The target is a type II toxin-antitoxin system RelE/ParE family toxin from an uncultured Sphingomonas sp., possibly one domain of the full protein.

Target sequence: MLRFRTSEAAKADIRDIERYSRSAFGARAAGEYLRGLRGVFDRIVERPLAGAVVRQFADDLRSVGYRAHRIYYRIEGAEDLVVIRVLHQAQDAASILSDPQ

Starting nanobody, numbered sequentially along the chain: QVQLQESGGGSVQAGGSLKLSCAASGRTIDNLAMGWFRQAPGQDREFVATISTRGSTKYADSVKGRFTISRDNAKNTGYLQMNSLKPEDTAVYYCAADYDFYGNITENADYWGQGTQVTVSS

A model of the two together, with the target as the first chain:
């Protein structure tokens, strides 16, 4: 079974998504958005190879879309699955993800 | 901002039980993992238990079978039921919360309580 984790940057992304959603659309909408996002994380864990390969940003990087955001994750060896970032589609993913982390 | 407040600490004889509560305010906890850590004097903060947003639990080996973590999202509160307490369980217990949906909370968690003292006498 893969070890699943969320990077510190991705946790901050999720916190920012909650904050923005609550401010713009209210607490109920923010909660629902995050529950949907959690559901996408579950699908990534269940089928890690289903996400689109994102070769142009980094080796072994994959992504899955969720509404206005994309979840970027990496499968490291046989054992680890790491969500790297959760970025809004308007953000410059190439610039953000090409920085060594 | 999420604020976490522990309660339910105190003194108990070995073999006794205590139930700790961690009340959250400022945000609902339904999308946060919750956990408990403890720190005895002169020791590093030690992982005790976590509960994921879906209720999946993990425990330190030293407390497995004696402690039970739970959450009540309607009351915006997490709990730690501590049974069969031993003197080595004496510590300040801290509640933590984090945006790790799968409950992999570390000492870098986003939110921490101020701690509650648990003292177990021989």
């Amino acid at each position: 079974m893969l070890r699943f984790r969320t990077s510190e940057a991705a946790k901050a992304d999720i916190r920012d998504i909650e904050r923005y959603s609550r401010s713009a659309f209210g607490a109920r909408a923010a909660g629902e958005y995050l529950r949907g996002l959690r559901g996408v994380f579950d699908r990534i864990v269940e089928r890690p190879l289903a996400g689109a390969v994102v070769r142009q940003f980094a080796d072994d990087l994959r992504s899955v879309g969720y509404r206005a955001h994309r979840i970027y994750y990496r499968i490291e060896g046989a054992e680890d699955l790491v969500v790297i970032r959760v970025l809004h589609q308007a953000q410059d993913a190439a610039s953000i993800l090409s920085d060594p982390q | 901002q999420v604020q976490l407040q522990e309660s339910g600490g105190g003194s108990v004889q070995a073999g006794g039980s205590l139930k700790l509560s961690c009340a959250a305010s400022g945000r609902t906890i339904d999308n946060l993992a919750m956990g408990w850590f403890r720190q005895a004097p002169g020791q590093d903060r030690e992982f005790v238990a976590t509960i994921s947003t879906r209720g999946s639990t993990k425990y330190a080996d030293s407390v497995k079978g004696r402690f039970t973590i739970s959450r009540d999202n309607a009351k915006n509160t997490g709990y730690l039921q501590m049974n069969s307490l031993k003197p080595e369980d004496t510590a300040v217990y801290y509640c933590a919360a984090d945006y790790d949906f799968y409950g992999n909370i570390t000492e870098n968690a986003d939110y921490w309580g101020q701690g509650t003292q648990v003292t177990v006498s021989s």

Every structure and outcome here is computed by a prediction model, and none is measured in an assay.

What happens when F101Y adds a hydroxyl to a ring in the nanobody's CDR3?

Result: Predicted affinity is far lower, and the starting design remains the current lead. F101 nestles among the target's helical residues I14, L37, R38 and F41, whereas the mutant cannot be placed reliably. This largely hydrophobic pocket probably offers neither room nor a partner for a hydroxyl.

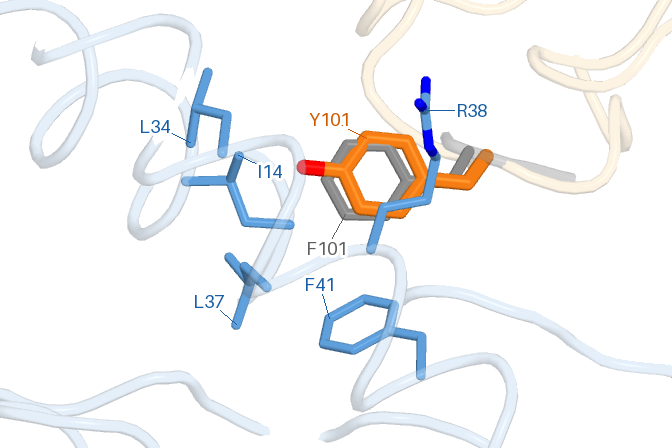
F101Y near target I14, L37, R38 and F41, with the old side chain gray, the new one orange and target residues blue. Throughout, dashed lines are the polar contacts of just the one model drawn; the text follows the consensus of the predictions, so the two can differ.

What if F101G removes that side chain altogether?

Result: Computed binding goes down sharply, again without a dependable bound structure. Glycine has nothing to set against target I14, L37 and F41, and it makes the loop more flexible. Filling this pocket appears to be important, so F101 stays.

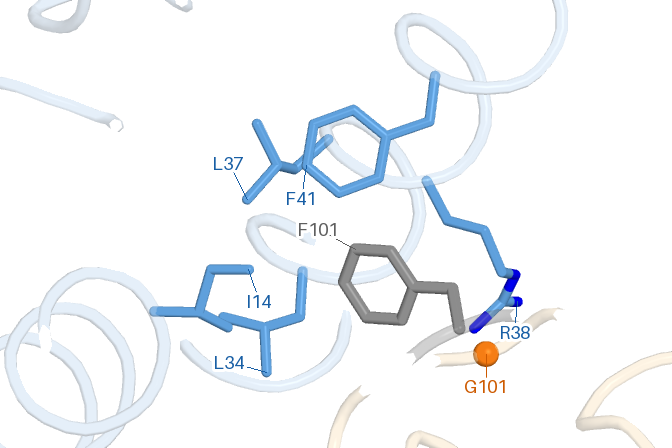
F101G beside target I14, L34, L37, R38 and F41.

How does R27K/D100N/F101Y fare, with one substitution in CDR1 and two in CDR3?

Result: It is strongly disfavored by the calculation and is dropped. In the current lead, R27 forms a salt bridge with target E18, and D100 forms one with target K11. Lysine keeps the first charge and asparagine removes the second, but the mutant has no trustworthy pose to inspect. F101Y does similar harm alone, so the other substitutions cannot be judged.

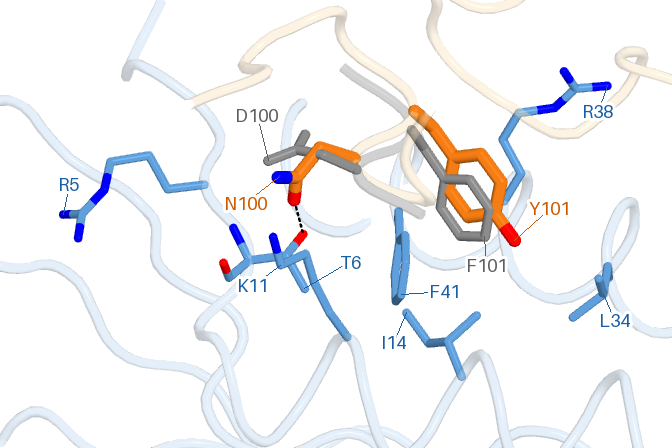
F101Y and D100N near target T6, K11, I14, R38 and F41.

What does N31T do in CDR1?

Result: It is expected to help, and this mutant becomes the current lead. N31 touches target L34 and hydrogen bonds to target R38 and the backbone of target G31. Threonine keeps only the L34 contact. The lost bonds do not explain a gain, though a compact side chain with a methyl group may suit the neighboring leucine better than an amide does.

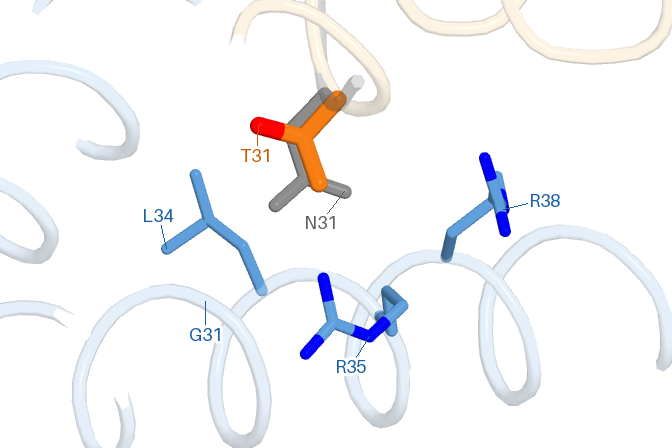
N31T beside target G31, L34, R35 and R38.

What follows when Y99G takes a ring out of CDR3?

Result: The substitution is predicted to be highly deleterious, and Y99 is kept. The tyrosine lies across target I14, R15, E18 and L34, while glycine only grazes I14. The binder also loses the salt bridge from R27 to target E18 and the hydrogen bond from T53 to target R38. The broad ring may therefore steady the other loops as well as covering hydrophobic surface.

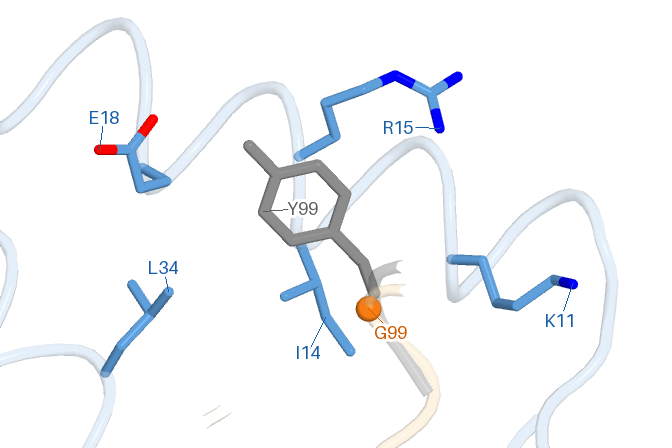
Y99G facing target I14, R15, E18 and L34.

How does T53S/F101W/N108D, spanning CDR2 and CDR3, compare with the current lead?

Result: Its predicted affinity is much lower, so the lead stands. S53 still hydrogen bonds to target R38 but no longer rests against it, and W101 meets the same residues as F101. D108 puts a negative charge near target E8, and binder D100 loses its salt bridge to target K11. Repulsion or a loop displaced by the bulkier ring could be responsible, but the effects cannot be separated.

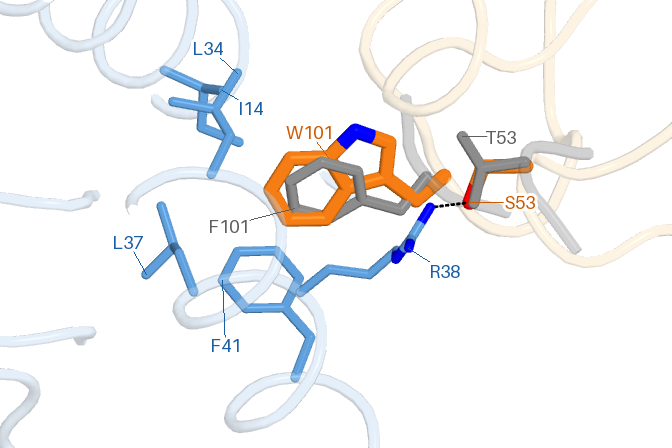
F101W and T53S near target I14, L37, R38 and F41.

What about T53S/F101I/Y111F, which puts a branched side chain at position 101?

Result: The combination is expected to hurt badly and is set aside, with no reliable complex predicted. In the current lead, T53 contacts target R38, and Y111 only brushes target R19. Isoleucine is hydrophobic but lacks the flat face that F101 presents to its pocket. That makes it a plausible cause, though it is not tested alone.

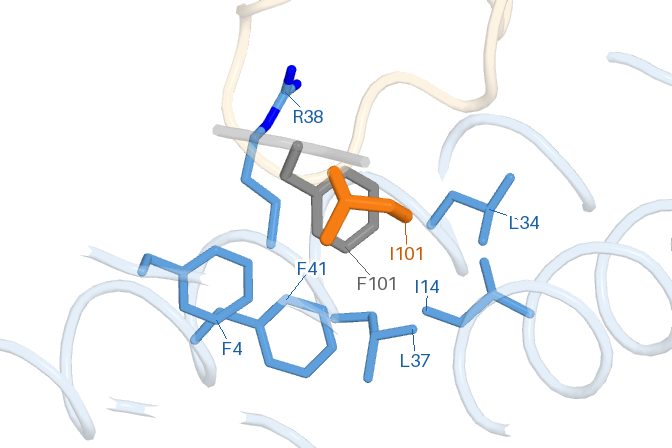
F101I among target I14, L34, L37, R38 and F41.

How does the interface respond to the charge changes in R27E/T53D/T106K?

Result: Computed binding goes down steeply, and none is carried forward. D53 gains a salt bridge to target R38, but E27 replaces an attraction to target E18 with a like-charge encounter. K106 loses threonine's faint contact with target E8, and binder Y102 slips away from target V45. The reversal at 27 is a reasonable suspect, and one new salt bridge does not rescue the set.

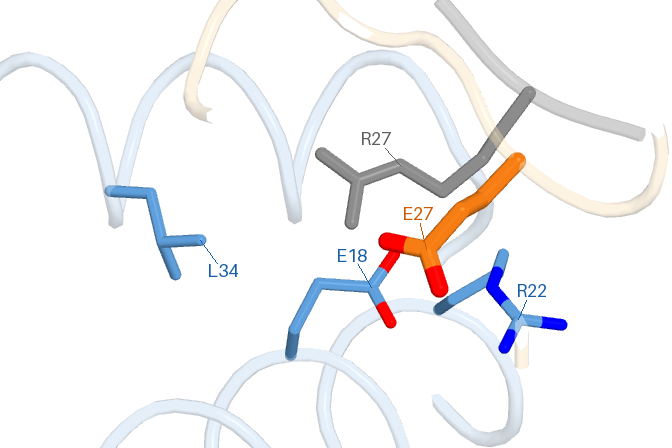
R27E near target E18, R22 and L34.

Does G26K, which adds a long, charged side chain to CDR1, change anything?

Result: It is predicted to be neutral, and the lead keeps G26. The glycine is only fleetingly near target R22, and the lysine finds no lasting partner. It probably points into solvent, where a charge is easily accommodated.

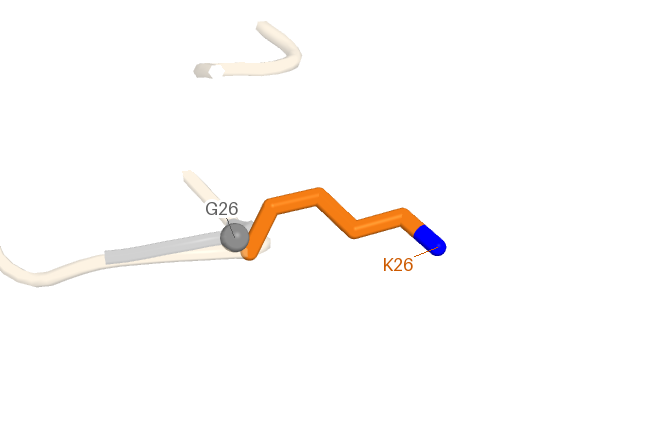
G26K, with no target residue close enough to draw.

What is the effect of removing a CDR3 charge with E107S?

Result: Predicted affinity is about the same, and the substitution is not adopted. Neither glutamate nor serine engages the target consistently. Belonging to the main binding loop does not by itself put a residue in the interface.

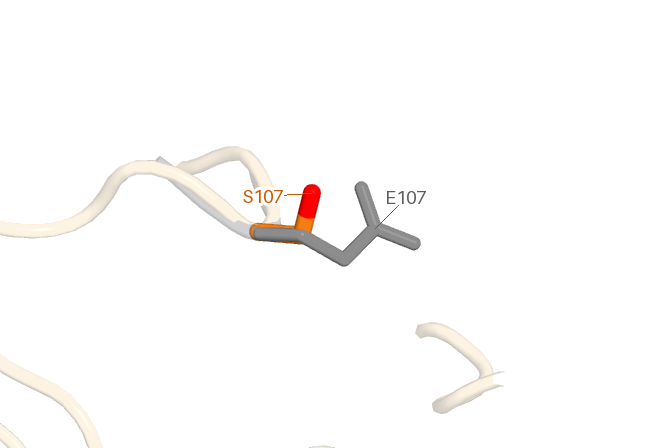
E107S, with no target residue near enough to show.

What does a larger, more hydrophobic side chain do in the CDR1 mutant T31L?

Result: It is disfavored by the calculation, so T31 remains. Threonine touches target L34, while leucine also reaches target G31 and R35. The extra contact brings no predicted benefit and may reflect crowding against the helix. Of asparagine, threonine and leucine, the most compact does best.

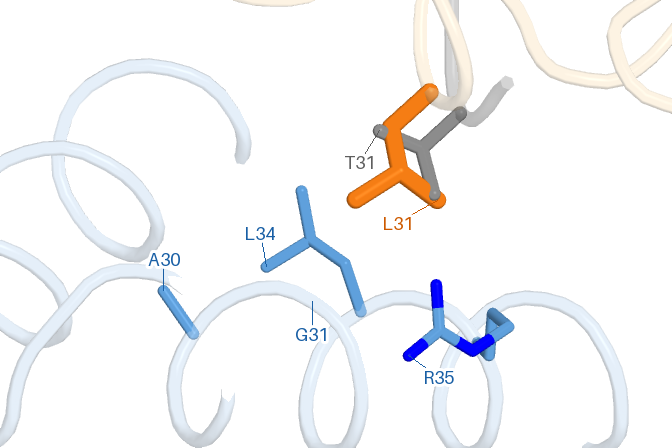
T31L beside target A30, G31, L34 and R35.

How does D98N, exchanging an acid for an amide in CDR3, turn out?

Result: It is expected to hurt greatly, and D98 is retained. The aspartate forms a salt bridge with target K11, which asparagine hardly reaches. Binder Y99 gains a hydrogen bond to target E18, but binder T53 loses its hold on target R38. Since the two side chains are nearly the same size, the negative charge is probably what matters.

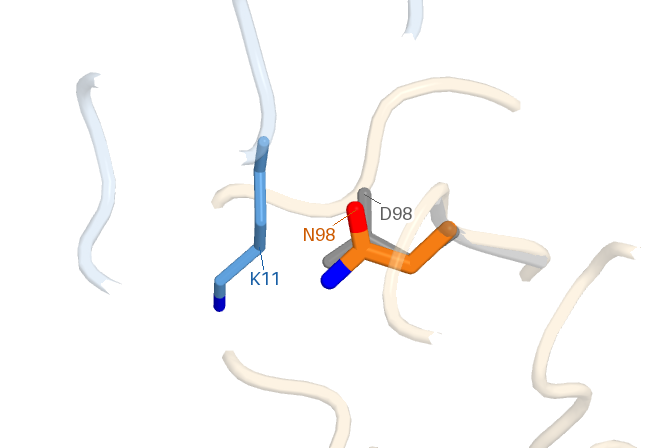
D98N next to target K11.

What does F101L do, placing leucine in the hydrophobic pocket?

Result: Computed binding goes far down, leaving the lead unchanged. L101 touches target R38 and F41 and makes a backbone hydrogen bond to R38, but loses I14 and L37. Binder Y102 picks up contacts with target R38 and F41, while binder R27, D30 and T53 each give up some contact. Hydrophobicity alone seems insufficient, and the pocket appears to need phenylalanine's shape.

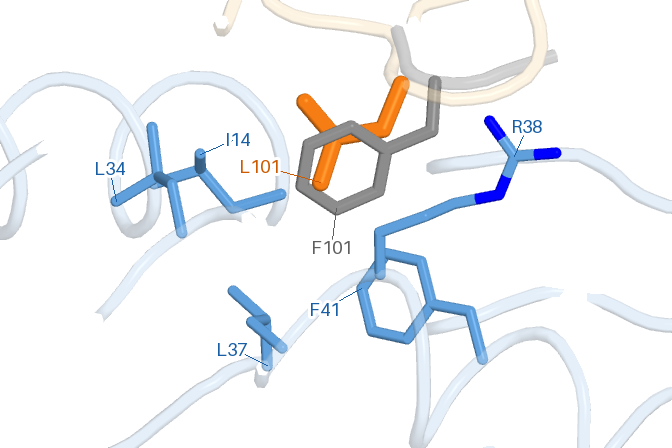
F101L among target I14, L34, L37, R38 and F41.

Where does D30T/Y99R/D110S, altering CDR1 and CDR3 together, leave the design?

Result: Predicted affinity is much lower, with no convincing pose, and the mutant is discarded. It removes the acids that pair with target R35 (binder D30) and target R15 (binder D110). It also replaces the Y99 ring with a positive charge near R15. Each change could be costly on such a basic surface, but their shares are unknown.

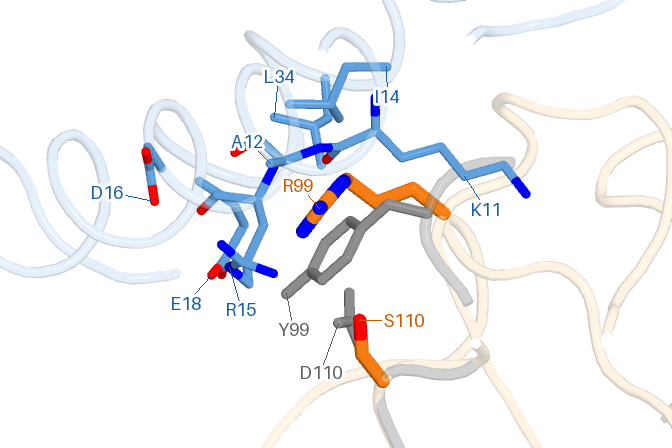
Y99R and D110S, laid onto the earlier design's pose, near target K11, I14, R15, E18 and L34.

What comes of three CDR3 substitutions, Y99I/F101R/T106L?

Result: They are strongly disfavored by the calculation and are not kept. No dependable structure emerges. T106 only skims target E8, but Y99 and F101 both press against target I14 and its neighbors. Losing both rings, with a charge introduced where F101 meets hydrophobic residues, is a likely explanation, although no substitution is isolated.

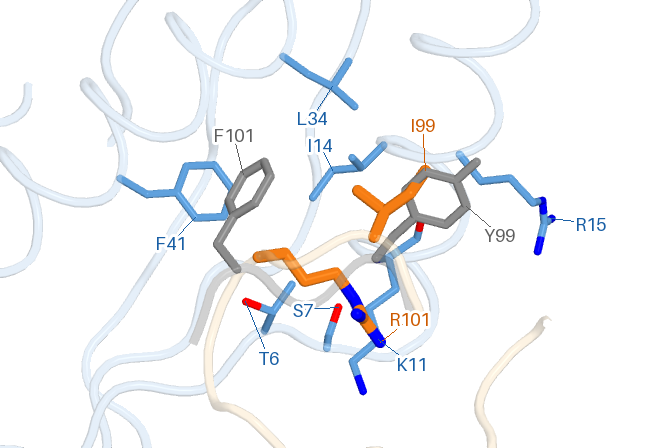
F101R and Y99I, laid onto the earlier design's pose, near target K11, I14, R15, L34 and F41.

How does R27K/R54Y/T106I, with one substitution in each CDR, perform?

Result: It is predicted to be very deleterious, the pose is uncertain, and the lead holds. R54 lies along target R38 and forms a salt bridge with target D42, which tyrosine cannot do. Lysine may also reach target E18 less well than R27 does, while T106 has little contact to lose. Either arginine could matter, and this mutant cannot tell them apart.

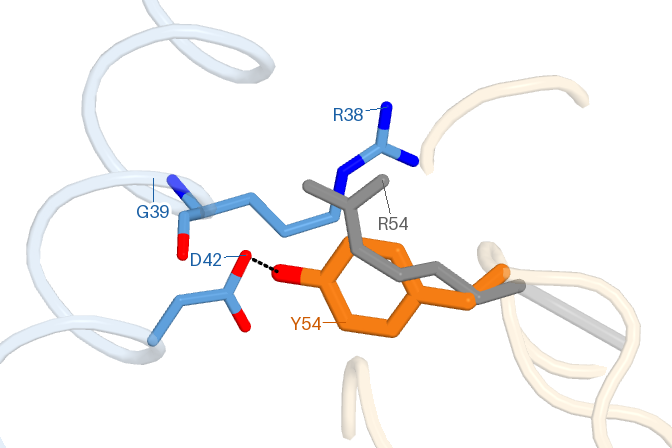
R54Y near target R38, G39 and D42.

What happens when A33G removes a methyl group from CDR1?

Result: Computed binding goes up, and this mutant is now the current lead. Neither residue makes a persistent contact with the target, so contacts do not explain the gain. Glycine might give the nanobody's own loops more room to settle.

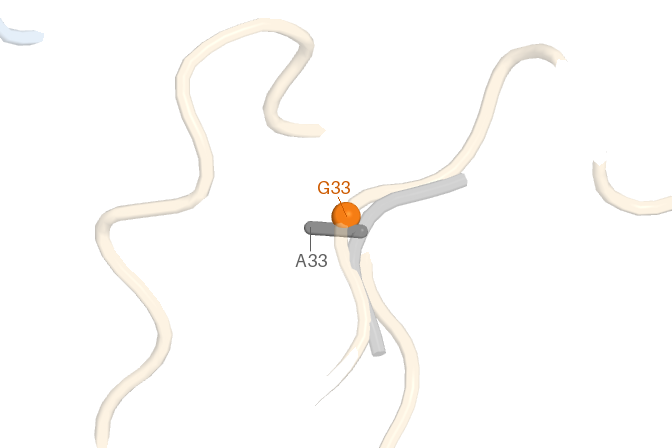
A33G, with no target residue within drawing range.

What does S56K/K58N/Y102F do, changing CDR2 and removing a hydroxyl from CDR3?

Result: It is favored by the calculation and takes over as the current lead. Positions 56 and 58 stay clear of the target before and after. Y102 touches target F4 and V45 and hydrogen bonds to D42. F102 gives up that bond but adds target R5, F41 and V83, in a mostly hydrophobic patch between helix and strands. Binder D100 gains a hydrogen bond to target T6, while binder N104 loses one to the backbone of target F4. A better-seated ring is the likeliest reason, but Y102F is not tested alone.

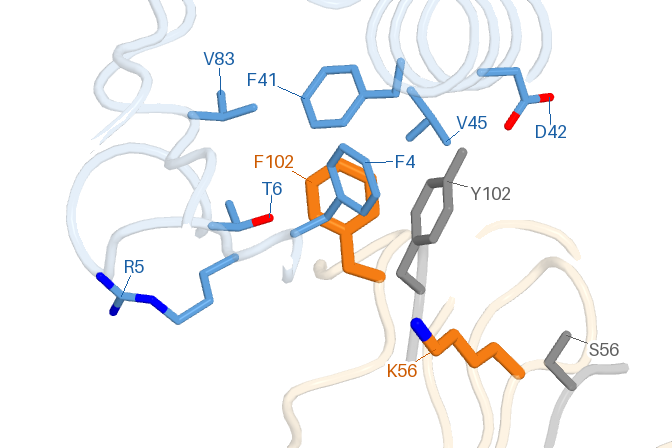
Y102F and S56K, with target F4, R5, F41, D42, V45 and V83.

Does lengthening a CDR3 acid with D110E make a difference?

Result: The substitution is predicted to be neutral, and D110 stays. Aspartate pairs with target R15, and glutamate reaches both R15 and R19. The added salt bridge may be too exposed to water to contribute much.

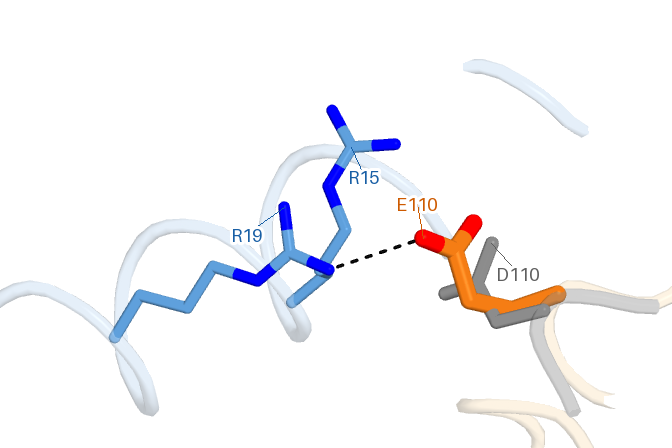
D110E near target R15 and R19.

The best design overall carries N31T/A33G/S56K/K58N/Y102F. Its interface is modelled with confidence, and its predicted affinity is far higher than that of the starting nanobody.

Final sequence: QVQLQESGGGSVQAGGSLKLSCAASGRTIDTLGMGWFRQAPGQDREFVATISTRGKTNYADSVKGRFTISRDNAKNTGYLQMNSLKPEDTAVYYCAADYDFFGNITENADYWGQGTQVTVSS

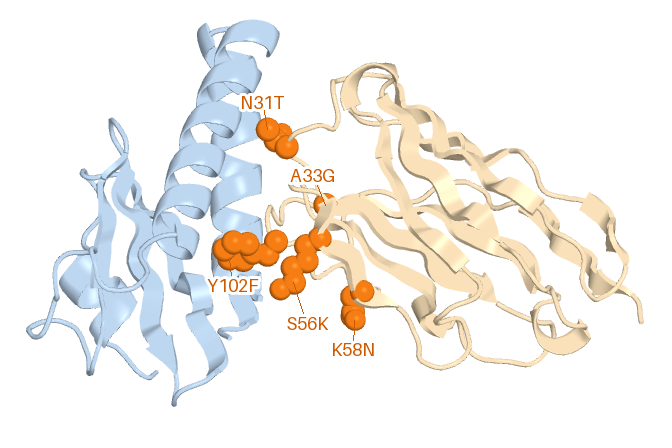
The whole final complex, with the target pale blue, the binder pale orange and side chains that differ from the start as orange spheres.

For this target, the predictions favor an aromatic core in CDR3. Binder position 101 does best with phenylalanine, set among target I14, L37, R38 and F41. Y99 covers target I14, R15, E18 and L34, and F102, introduced alongside two other substitutions, suits the patch around target F4, F41, V45 and V83. In CDR1, the calculation prefers a compact threonine at 31 against target L34 and, for less obvious reasons, glycine at 33.

Around this core, the predictions favor complementary charges. Binder D30 and D100 pair with target R35 and K11, either acid at 110 pairs with target R15, and binder R27 and R54 meet target E18 and D42. Removal of these charges is tested only in combinations. The clearest single case is for keeping D98, although its salt bridge to target K11 is not among the final design's contacts.

The predictions argue against shrinking F101 or giving it a hydroxyl, stripping the ring from 99, neutralizing 98 and putting leucine at 31. Placing an acid opposite target E18 or E8 also looks risky. The substitutions at 26 and 107 make little computed difference, and an extra contact or salt bridge does not by itself mean higher predicted affinity.